# Side-chain replacements in a minibinder against a glyoxalase-like domain-containing protein

The surface that the binder covered on its target, a glyoxalase-like domain-containing protein, consisted mainly of strands and neighbouring loops, with acidic, aromatic and a few basic side chains. The binder was a helical minibinder of 72 residues.

Target sequence: MQDLEIYVRDLDPVRLAMWLEANLDQILVPPTPFGNKPGLFKAEGRYSDSLIRISVYAEAFGKRFSSVVLEGERLPWDSDLACARSAWRALETEIRCSQGEWQEGDPVQDEKWWRLDERGEQLVVWN

Starting binder sequence: MLNLSRKEAYILFSSIFMYLMEQNDDEGMEELLKFLDEIIEEVDDEDRRFYIRLFLAMRRRYKRFKKRREKQ

Backbone model:
């Protein structure tokens, strides 16, 4: 089981749905609100015979960033950064993802994150 | 559920998380993460951001732990 996590500034649900359709083999359940709260969505797709679950959590970091989580046995991307690069091209907004390779000693307070925007890709501290 | 402050919730769930990690209890961990995901749906707007951040942080740490285990 693999998962990928990216953060999207000012997520547009329509663009999200288009991005998922462009990168998965099939959309089984399009992004659908869960609970009675705006900005919380679930979706399902298929990729390389793997069921993919997608979850979206609005305001996952401040009011502007939504977390997009993808889970499955096989995913179109092999890292958070590869996923973030695809999302940046498709969603046309700032994307962030964890550096992912930090496993030596716990990152206590200064975890580095990739920030992807029109200026390129930069590592930043994101608290 | 119990009336928990954010500090109490952080301590409680972090303690359970660390215990489950130490025991390599994958089923227990999946149950914990599922429970937190359900809490996000149920809490008031005031606490939702806190639980989303807690859930996602634990989920990321568990993902890294599993990856390290698979590389052995």
């Amino acid at each position: 089981m693999q998962d990928l996590e990216i953060y999207v500034r000012d997520l547009d649900p329509v663009r999200l749905a288009m991005w998922l359709e462009a990168n998965l083999d099939q959309i089984l359940v399009p992004p659908t609100p869960f609970g009675n709260k705006p900005g919380l969505f679930k979706a399902e797709g298929r990729y390389s015979d793997s069921l993919i679950r997608i979850s979206v959590y609005a305001e996952a970091f401040g009011k502007r960033f939504s977390s997009v989580v993808l889970e499955g046995e096989r995913l179109p991307w092999d890292s958070d950064l590869a996923c973030a690069r695809s999302a940046w091209r498709a969603l046309e907004t700032e994307i962030r993802c964890s550096q992912g390779e930090w496993q030596e000693g716990d990152p206590v307070q200064d975890e580095k994150w990739w920030r992807l925007d029109e200026r390129g890709e930069q590592l930043v501290v994101w608290n | 559920m119990l009336n928990l402050s954010r500090k109490e919730a952080y301590i409680l769930f972090s303690s359970i998380f660390m215990y489950l990690m130490e025991q390599n209890d994958d089923e227990g961990m999946e149950e914990l993460l599922k429970f937190l995901d359900e809490i996000i749906e149920e809490v008031d707007d005031e606490d939702r951001r806190f639980y989303i951040r807690l859930f996602l942080a634990m989920r990321r740490r568990y993902k890294r732990f599993k990856k390290r285990r698979e590389k052995q």

All structures and binding outcomes described here were computed, and none was measured. Every replacement was made in the binder, and each trial was built on and compared with the current lead, the best design up to that point.

Trial 1. Relative to the starting design, Arg48 to Gln, Arg53 to Gln and Arg59 to Tyr greatly weakened the predicted association. Arg48 had lain against target Lys37, Arg53 had rested on target Phe61, and Arg59 had formed salt bridges with target Asp3 and Glu71. The variant could not be placed reliably, so its contacts were unknown. Losing the charge at position 59 was a plausible but untested cause.

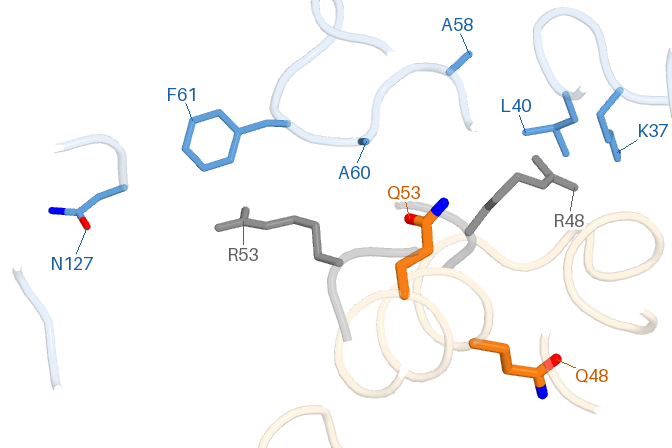
Arg53 to Gln and Arg48 to Gln, laid onto the starting pose near target Lys37 and Phe61, with old side chains gray, new ones orange and target residues blue. Only one of the repeated predictions is pictured each time, with dashes for its possible hydrogen bonds; a bond that most other predictions lack is treated as absent in the text.

Trial 2. Glu41 to Pro, Arg48 to Pro and Arg60 to Met came next, and were predicted to hurt binding. The prolines kept the local packing, though proline can distort a helix. Met60 still touched target Trp113 but lacked arginine's salt bridge to target Glu5 and hydrogen bond to target Tyr7. Either helix strain or the missing polar contacts could have been responsible.

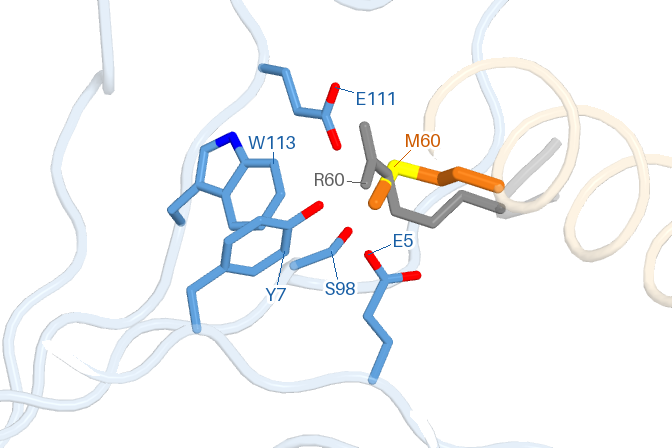
Arg60 to Met beside target Glu5, Tyr7 and Trp113.

Trial 3. With Arg49 to Thr, Arg53 to Gln and Lys66 to Arg, computed binding went up. Position 49 traded a salt bridge with target Glu59 for a hydrogen bond, and position 53 moved from target Phe61 to Ala60. Arg66 paired with target Asp3, whereas the lysine had lacked a steady partner. That pairing may have helped, although no replacement was tested alone. All three were carried forward in the current lead.

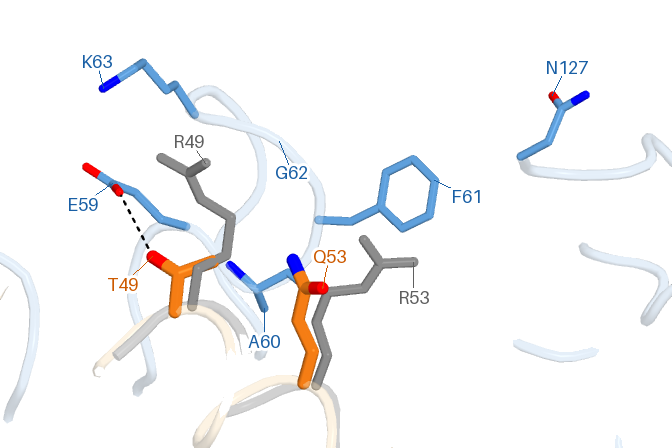
Arg53 to Gln and Arg49 to Thr near target Glu59, Ala60 and Phe61.

Trial 4. Phe55 to Lys was tried, and predicted affinity worsened. The phenylalanine ring had lain against target Tyr57, and lysine offered a hydrogen bond instead. Binder Ile40 also lost its contact with that tyrosine. This suggested that a polar contact was a poor substitute for nonpolar cover around the target's ring.

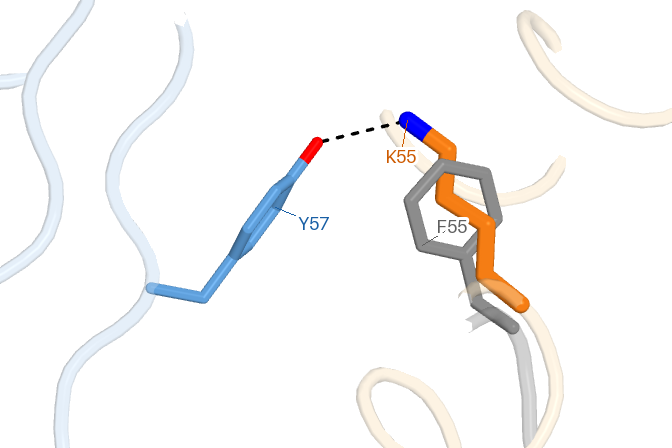
Phe55 to Lys beside target Tyr57.

Trial 5. The variant with Asp37 to Asn, Leu56 to Phe and Arg68 to Glu was expected to bind far more weakly than the current lead. Asn37 kept the hydrogen bond to target Tyr57 but lost the salt bridge to target Lys42. The larger Phe56 left target Ala60 and reached Glu5 and Val69, while position 68 came away from target Trp102. Binder Lys63 and Arg66 also lost pairings with target Asp80 and Asp3, respectively, so poorer charge matching probably contributed.

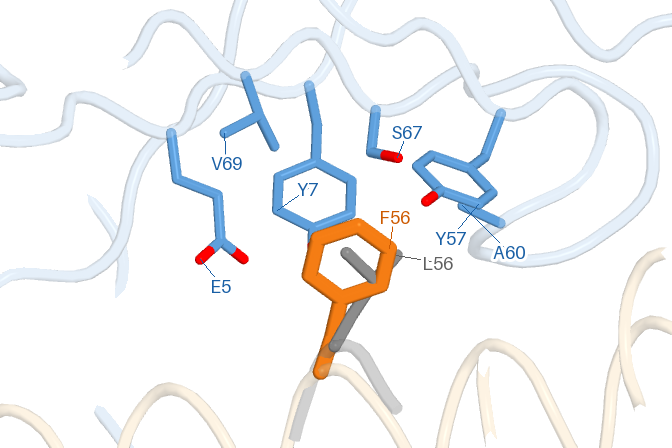
Leu56 to Phe among target Glu5, Tyr57, Ala60, Ser67 and Val69.

Trial 6. Relative to the current lead, Phe55 to Leu did not appreciably alter the modelled association. Leucine lay against target Tyr57 as phenylalanine had, although the hydrogen bond from binder Thr49 to target Glu59 lapsed. Set beside the lysine result, this implied that nonpolar contact mattered more here than aromaticity. Phe55 was retained.

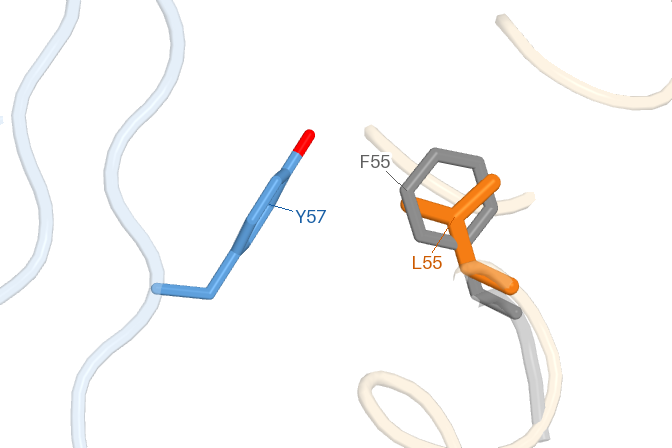
Phe55 to Leu beside target Tyr57.

Trial 7. Arg60 to Tyr, Lys63 to His and Arg68 to Gln together hurt predicted binding. Tyr60 stayed on target Trp113 but exchanged salt bridges with target Glu5 and Glu111 for a hydrogen bond to the latter. His63 hydrogen-bonded to target Asp3 without lysine's bridges to Asp3 and Asp80, and Gln68 only grazed target Trp102. Each replacement removed positive charge, which likely suited this acidic region poorly.

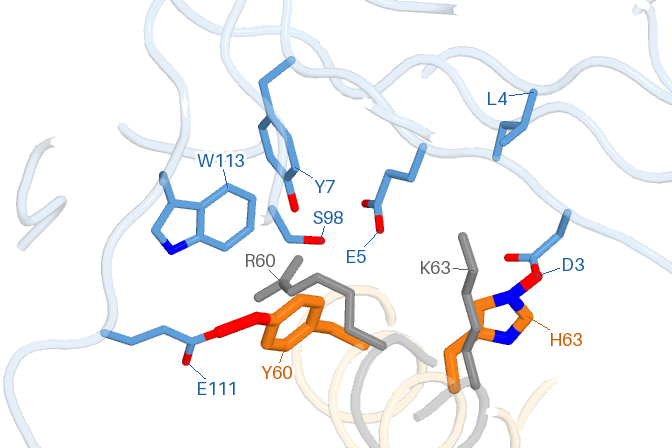
Arg60 to Tyr and Lys63 to His near target Asp3, Glu5, Glu111 and Trp113.

Trial 8. With Ile40 to Arg, Lys63 to Leu and Lys71 to Arg, computed binding went down sharply. Arg40 still met target Tyr57, Leu63 touched target Asp3 without lysine's polar bonds, and position 71 left target Trp102. The binder also shifted on the surface, separating its Asp37 from target Lys42. The rearrangement made it hard to blame any one replacement.

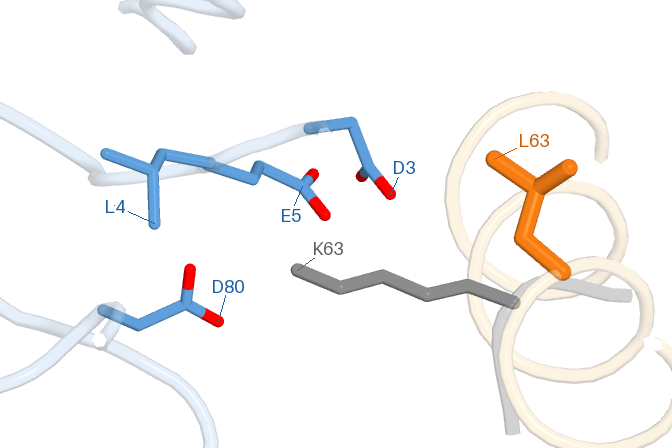
Lys63 to Leu near target Asp3 and Asp80.

Trial 9. Arg64 to Ala was tested alone, and predicted affinity was essentially maintained. The salt bridge to target Glu111 disappeared, leaving alanine in glancing contact with target Gly100 and Trp102, while binder Arg61 settled against that tryptophan. The bridge appeared dispensable, perhaps because binder Arg60 also paired with target Glu111. The current lead was unchanged.

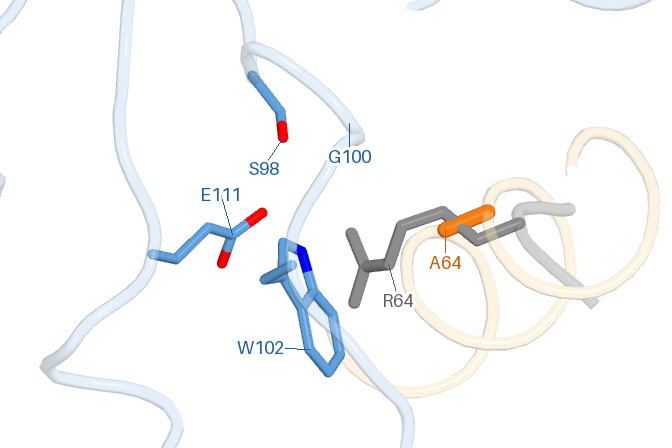
Arg64 to Ala near target Gly100, Trp102 and Glu111.

Trial 10. For Glu41 to Asn, Phe55 to Ile and Lys71 to Arg, expected binding was on par with the current lead's. Position 41 exchanged packing against target Phe34 for a hydrogen bond to the backbone of target Leu40, and position 71 again lost target Trp102. Ile55 preserved the contact with target Tyr57, consistent with tolerance for different nonpolar shapes there. The set was not adopted.

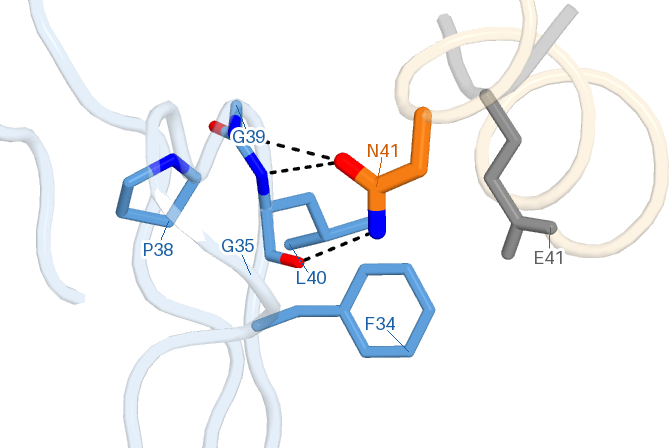
Glu41 to Asn near target Phe34, Gly35 and Leu40.

Trial 11. Relative to the current lead, Arg48 to Val strengthened the predicted association. Arginine had lain against target Lys37 and Leu40, and valine kept only the lysine contact. The likely benefit was the removal of a positive charge beside another. Glutamine and proline had also removed it, but their companion replacements, or proline's effect on the helix, could have masked any gain. Val48 joined the current lead.

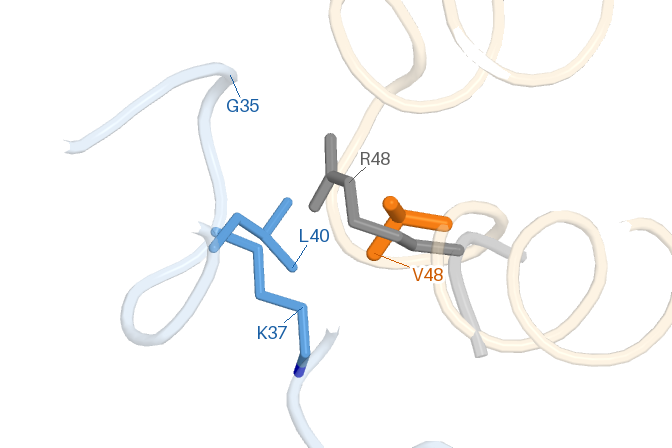
Arg48 to Val near target Gly35, Lys37 and Leu40.

Trial 12. Ile39 to Val, Val43 to Ala and Arg64 to Ala followed, and were predicted to help binding. Position 39 had no lasting target contact before or after, and position 43 continued to brush target Asn36. Ala64 gave up the bridge to target Glu111, while binder Arg60 switched its bridge from target Glu5 to Glu111. These contacts did not explain the gain, especially as Ala64 alone had earlier been neutral. All three replacements were carried forward.

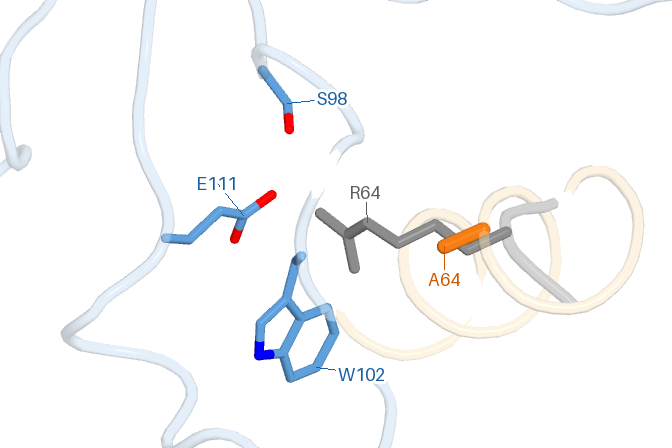
Arg64 to Ala near target Ser98, Trp102 and Glu111.

Trial 13. With Gln53 to Glu, Arg60 to Tyr and Arg68 to His, modelled binding fell steeply. Positions 53 and 68 lost their hydrogen bonds to the target backbone at Glu59 and Trp102, respectively. Tyr60 bonded to target Ser98 in place of arginine's contacts with target Glu5, Tyr7, Glu111 and Trp113. Making the binder more negative against an acidic surface probably compounded those losses.

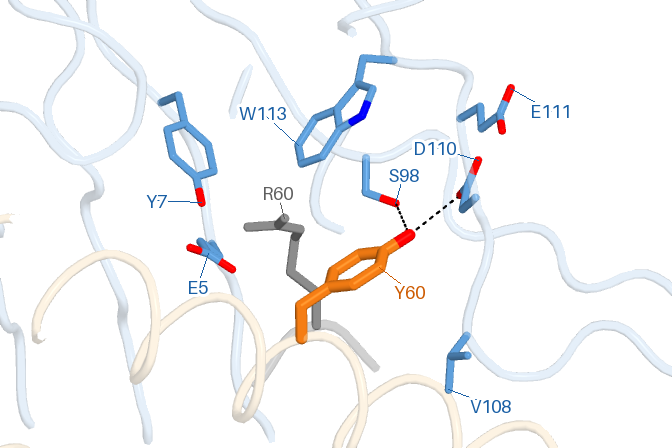
Arg60 to Tyr among target Glu5, Tyr7, Ser98, Glu111 and Trp113.

Trial 14. Phe55 to Met, Leu56 to Tyr and Arg68 to Tyr were combined, and predicted affinity worsened greatly. Met55 still met target Tyr57. Tyr56 kept leucine's partners, reached target Glu5 and Val69, and hydrogen-bonded to target Ser67. Tyr68 rested on target Trp102 but lost arginine's backbone bond there and its contact with target Glu104. As in trial 5, crowding at position 56 or lost charge at 68 may have outweighed the added contacts.

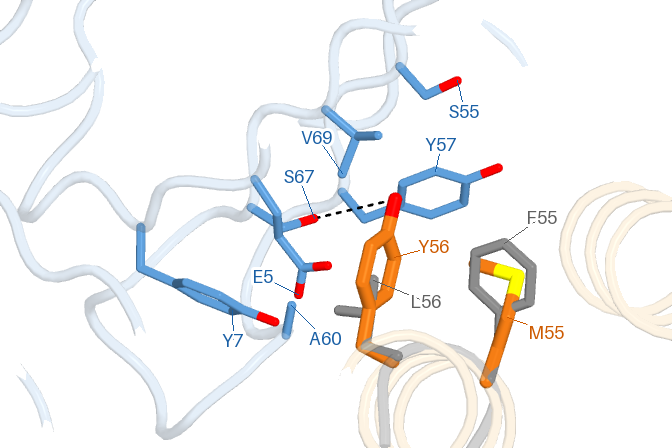
Leu56 to Tyr and Phe55 to Met near target Glu5, Tyr57, Ser67 and Val69.

Trial 15. The Lys63 to Arg variant was expected to bind about as well as the current lead. Arginine preserved the backbone hydrogen bond to target Asp3 and the salt bridge to target Asp80, and added a bridge to Asp3. Elsewhere, binder Ile52 lost contact with target Tyr57 and Ala60. Either basic side chain seemed to suit position 63, and lysine stayed.

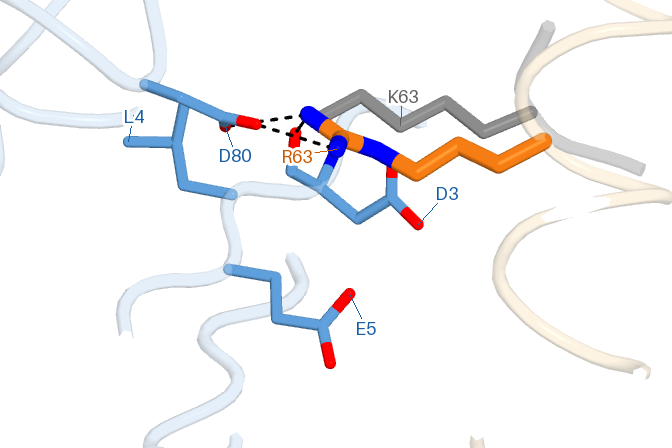
Lys63 to Arg near target Asp3 and Asp80.

Trial 16. Relative to the current lead, Glu42 to Tyr, Gln53 to Lys and Arg60 to Glu weakened the computed association. Position 42 remained at the fringe near target Asn36, and Lys53 lost the backbone bond to target Glu59. Glu60 kept a hydrogen bond to target Tyr7, but forfeited the bridge to target Glu111 and sat close to target Glu5, making repulsion a likely contributor.

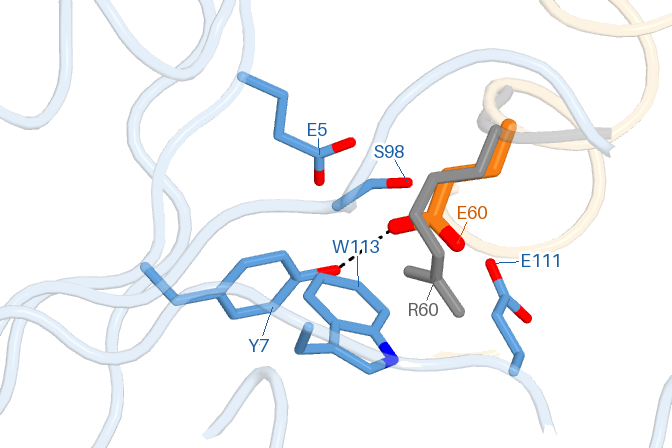
Arg60 to Glu near target Glu5, Tyr7 and Glu111.

Trial 17. Glu41 to Leu, Asp45 to Glu and Arg66 to Asp were predicted to hurt binding severely. Leu41 kept contact with target Phe34 but not Gly35, and position 45 still only skimmed the target loop around Asn36. Asp66 could not reproduce arginine's salt bridge with target Asp3. That charge reversal was the clearest suspect, though it was never isolated.

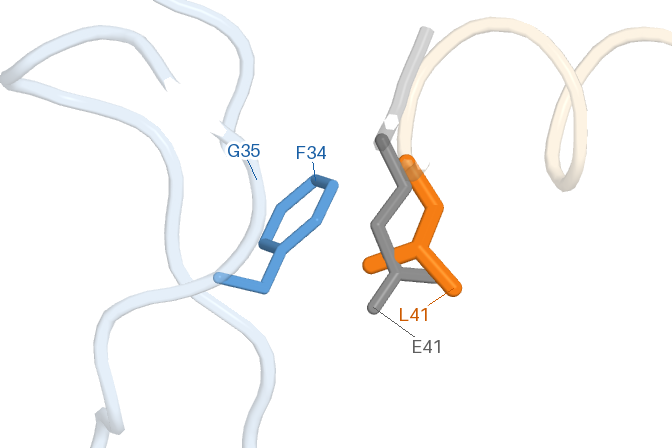
Glu41 to Leu beside target Phe34 and Gly35.

Trial 18. With Ile52 to Lys, Lys63 to Val and Arg68 to Lys, predicted binding dropped a long way. Lys52 stayed on target Tyr57 and bonded to the backbone of target Ala58, but lost isoleucine's contacts with target Lys37 and Ala60. Val63 lacked the polar bonds to target Asp3 and Asp80, and Lys68 touched target Trp102 without bonding to its backbone. Adding charge at a nonpolar contact while removing it from an acidic site probably mismatched both.

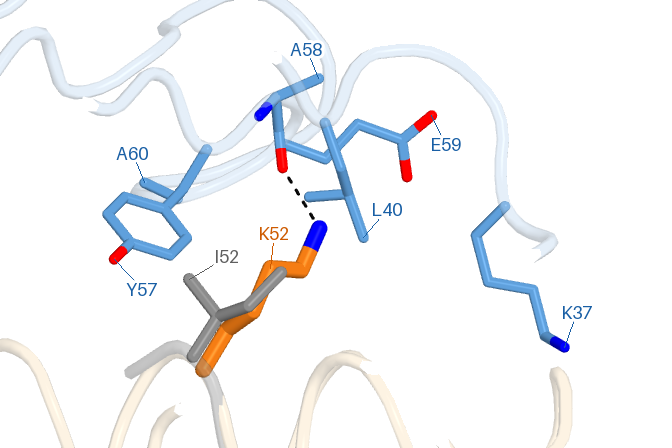
Ile52 to Lys among target Lys37, Tyr57, Ala58 and Ala60.

The best design overall came from trial 12. It carried Ile39 to Val, Val43 to Ala, Arg48 to Val, Arg49 to Thr, Arg53 to Gln, Arg64 to Ala and Lys66 to Arg. It was predicted to bind far better than the starting design, and its interface was modelled with confidence.

Final binder sequence: MLNLSRKEAYILFSSIFMYLMEQNDDEGMEELLKFLDEVIEEADDEDVTFYIQLFLAMRRRYKAFRKRREKQ

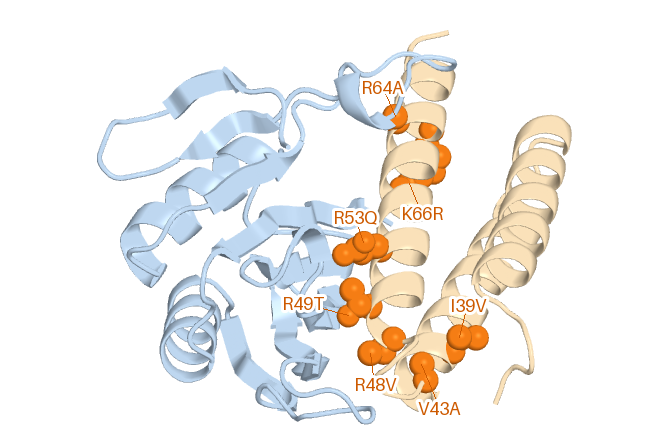
The whole final complex, with the target pale blue, the binder pale orange and side chains that differ from the start as orange spheres.

The predictions favored nonpolar cover around target Tyr57, supplied by binder Ile40, Ile52, Phe55 and Leu56, with leucine also acceptable at 55. At the edge of that patch, binder Asp37 paired with target Lys42, Thr49 and Gln53 hydrogen-bonded to target Glu59, and valine was preferred to arginine at position 48, beside target Lys37.

Across the acidic region, they favored basic binder side chains: Arg59 for target Asp3 and Glu71, Arg60 for target Glu5, Tyr7 and Glu111, lysine or arginine at 63 for target Asp3 and Asp80, Arg66 for target Asp3, and Arg68 for target Trp102 and Glu104. Position 64 needed no charge.

The predictions argued directly against lysine at binder position 55. Less certainly, because these replacements came in combinations, they also disfavored positive charge at 40 or 52, aromatic rings at 56, prolines within the helices, and removing or reversing the charges at 37, 59, 60, 63, 66 and 68.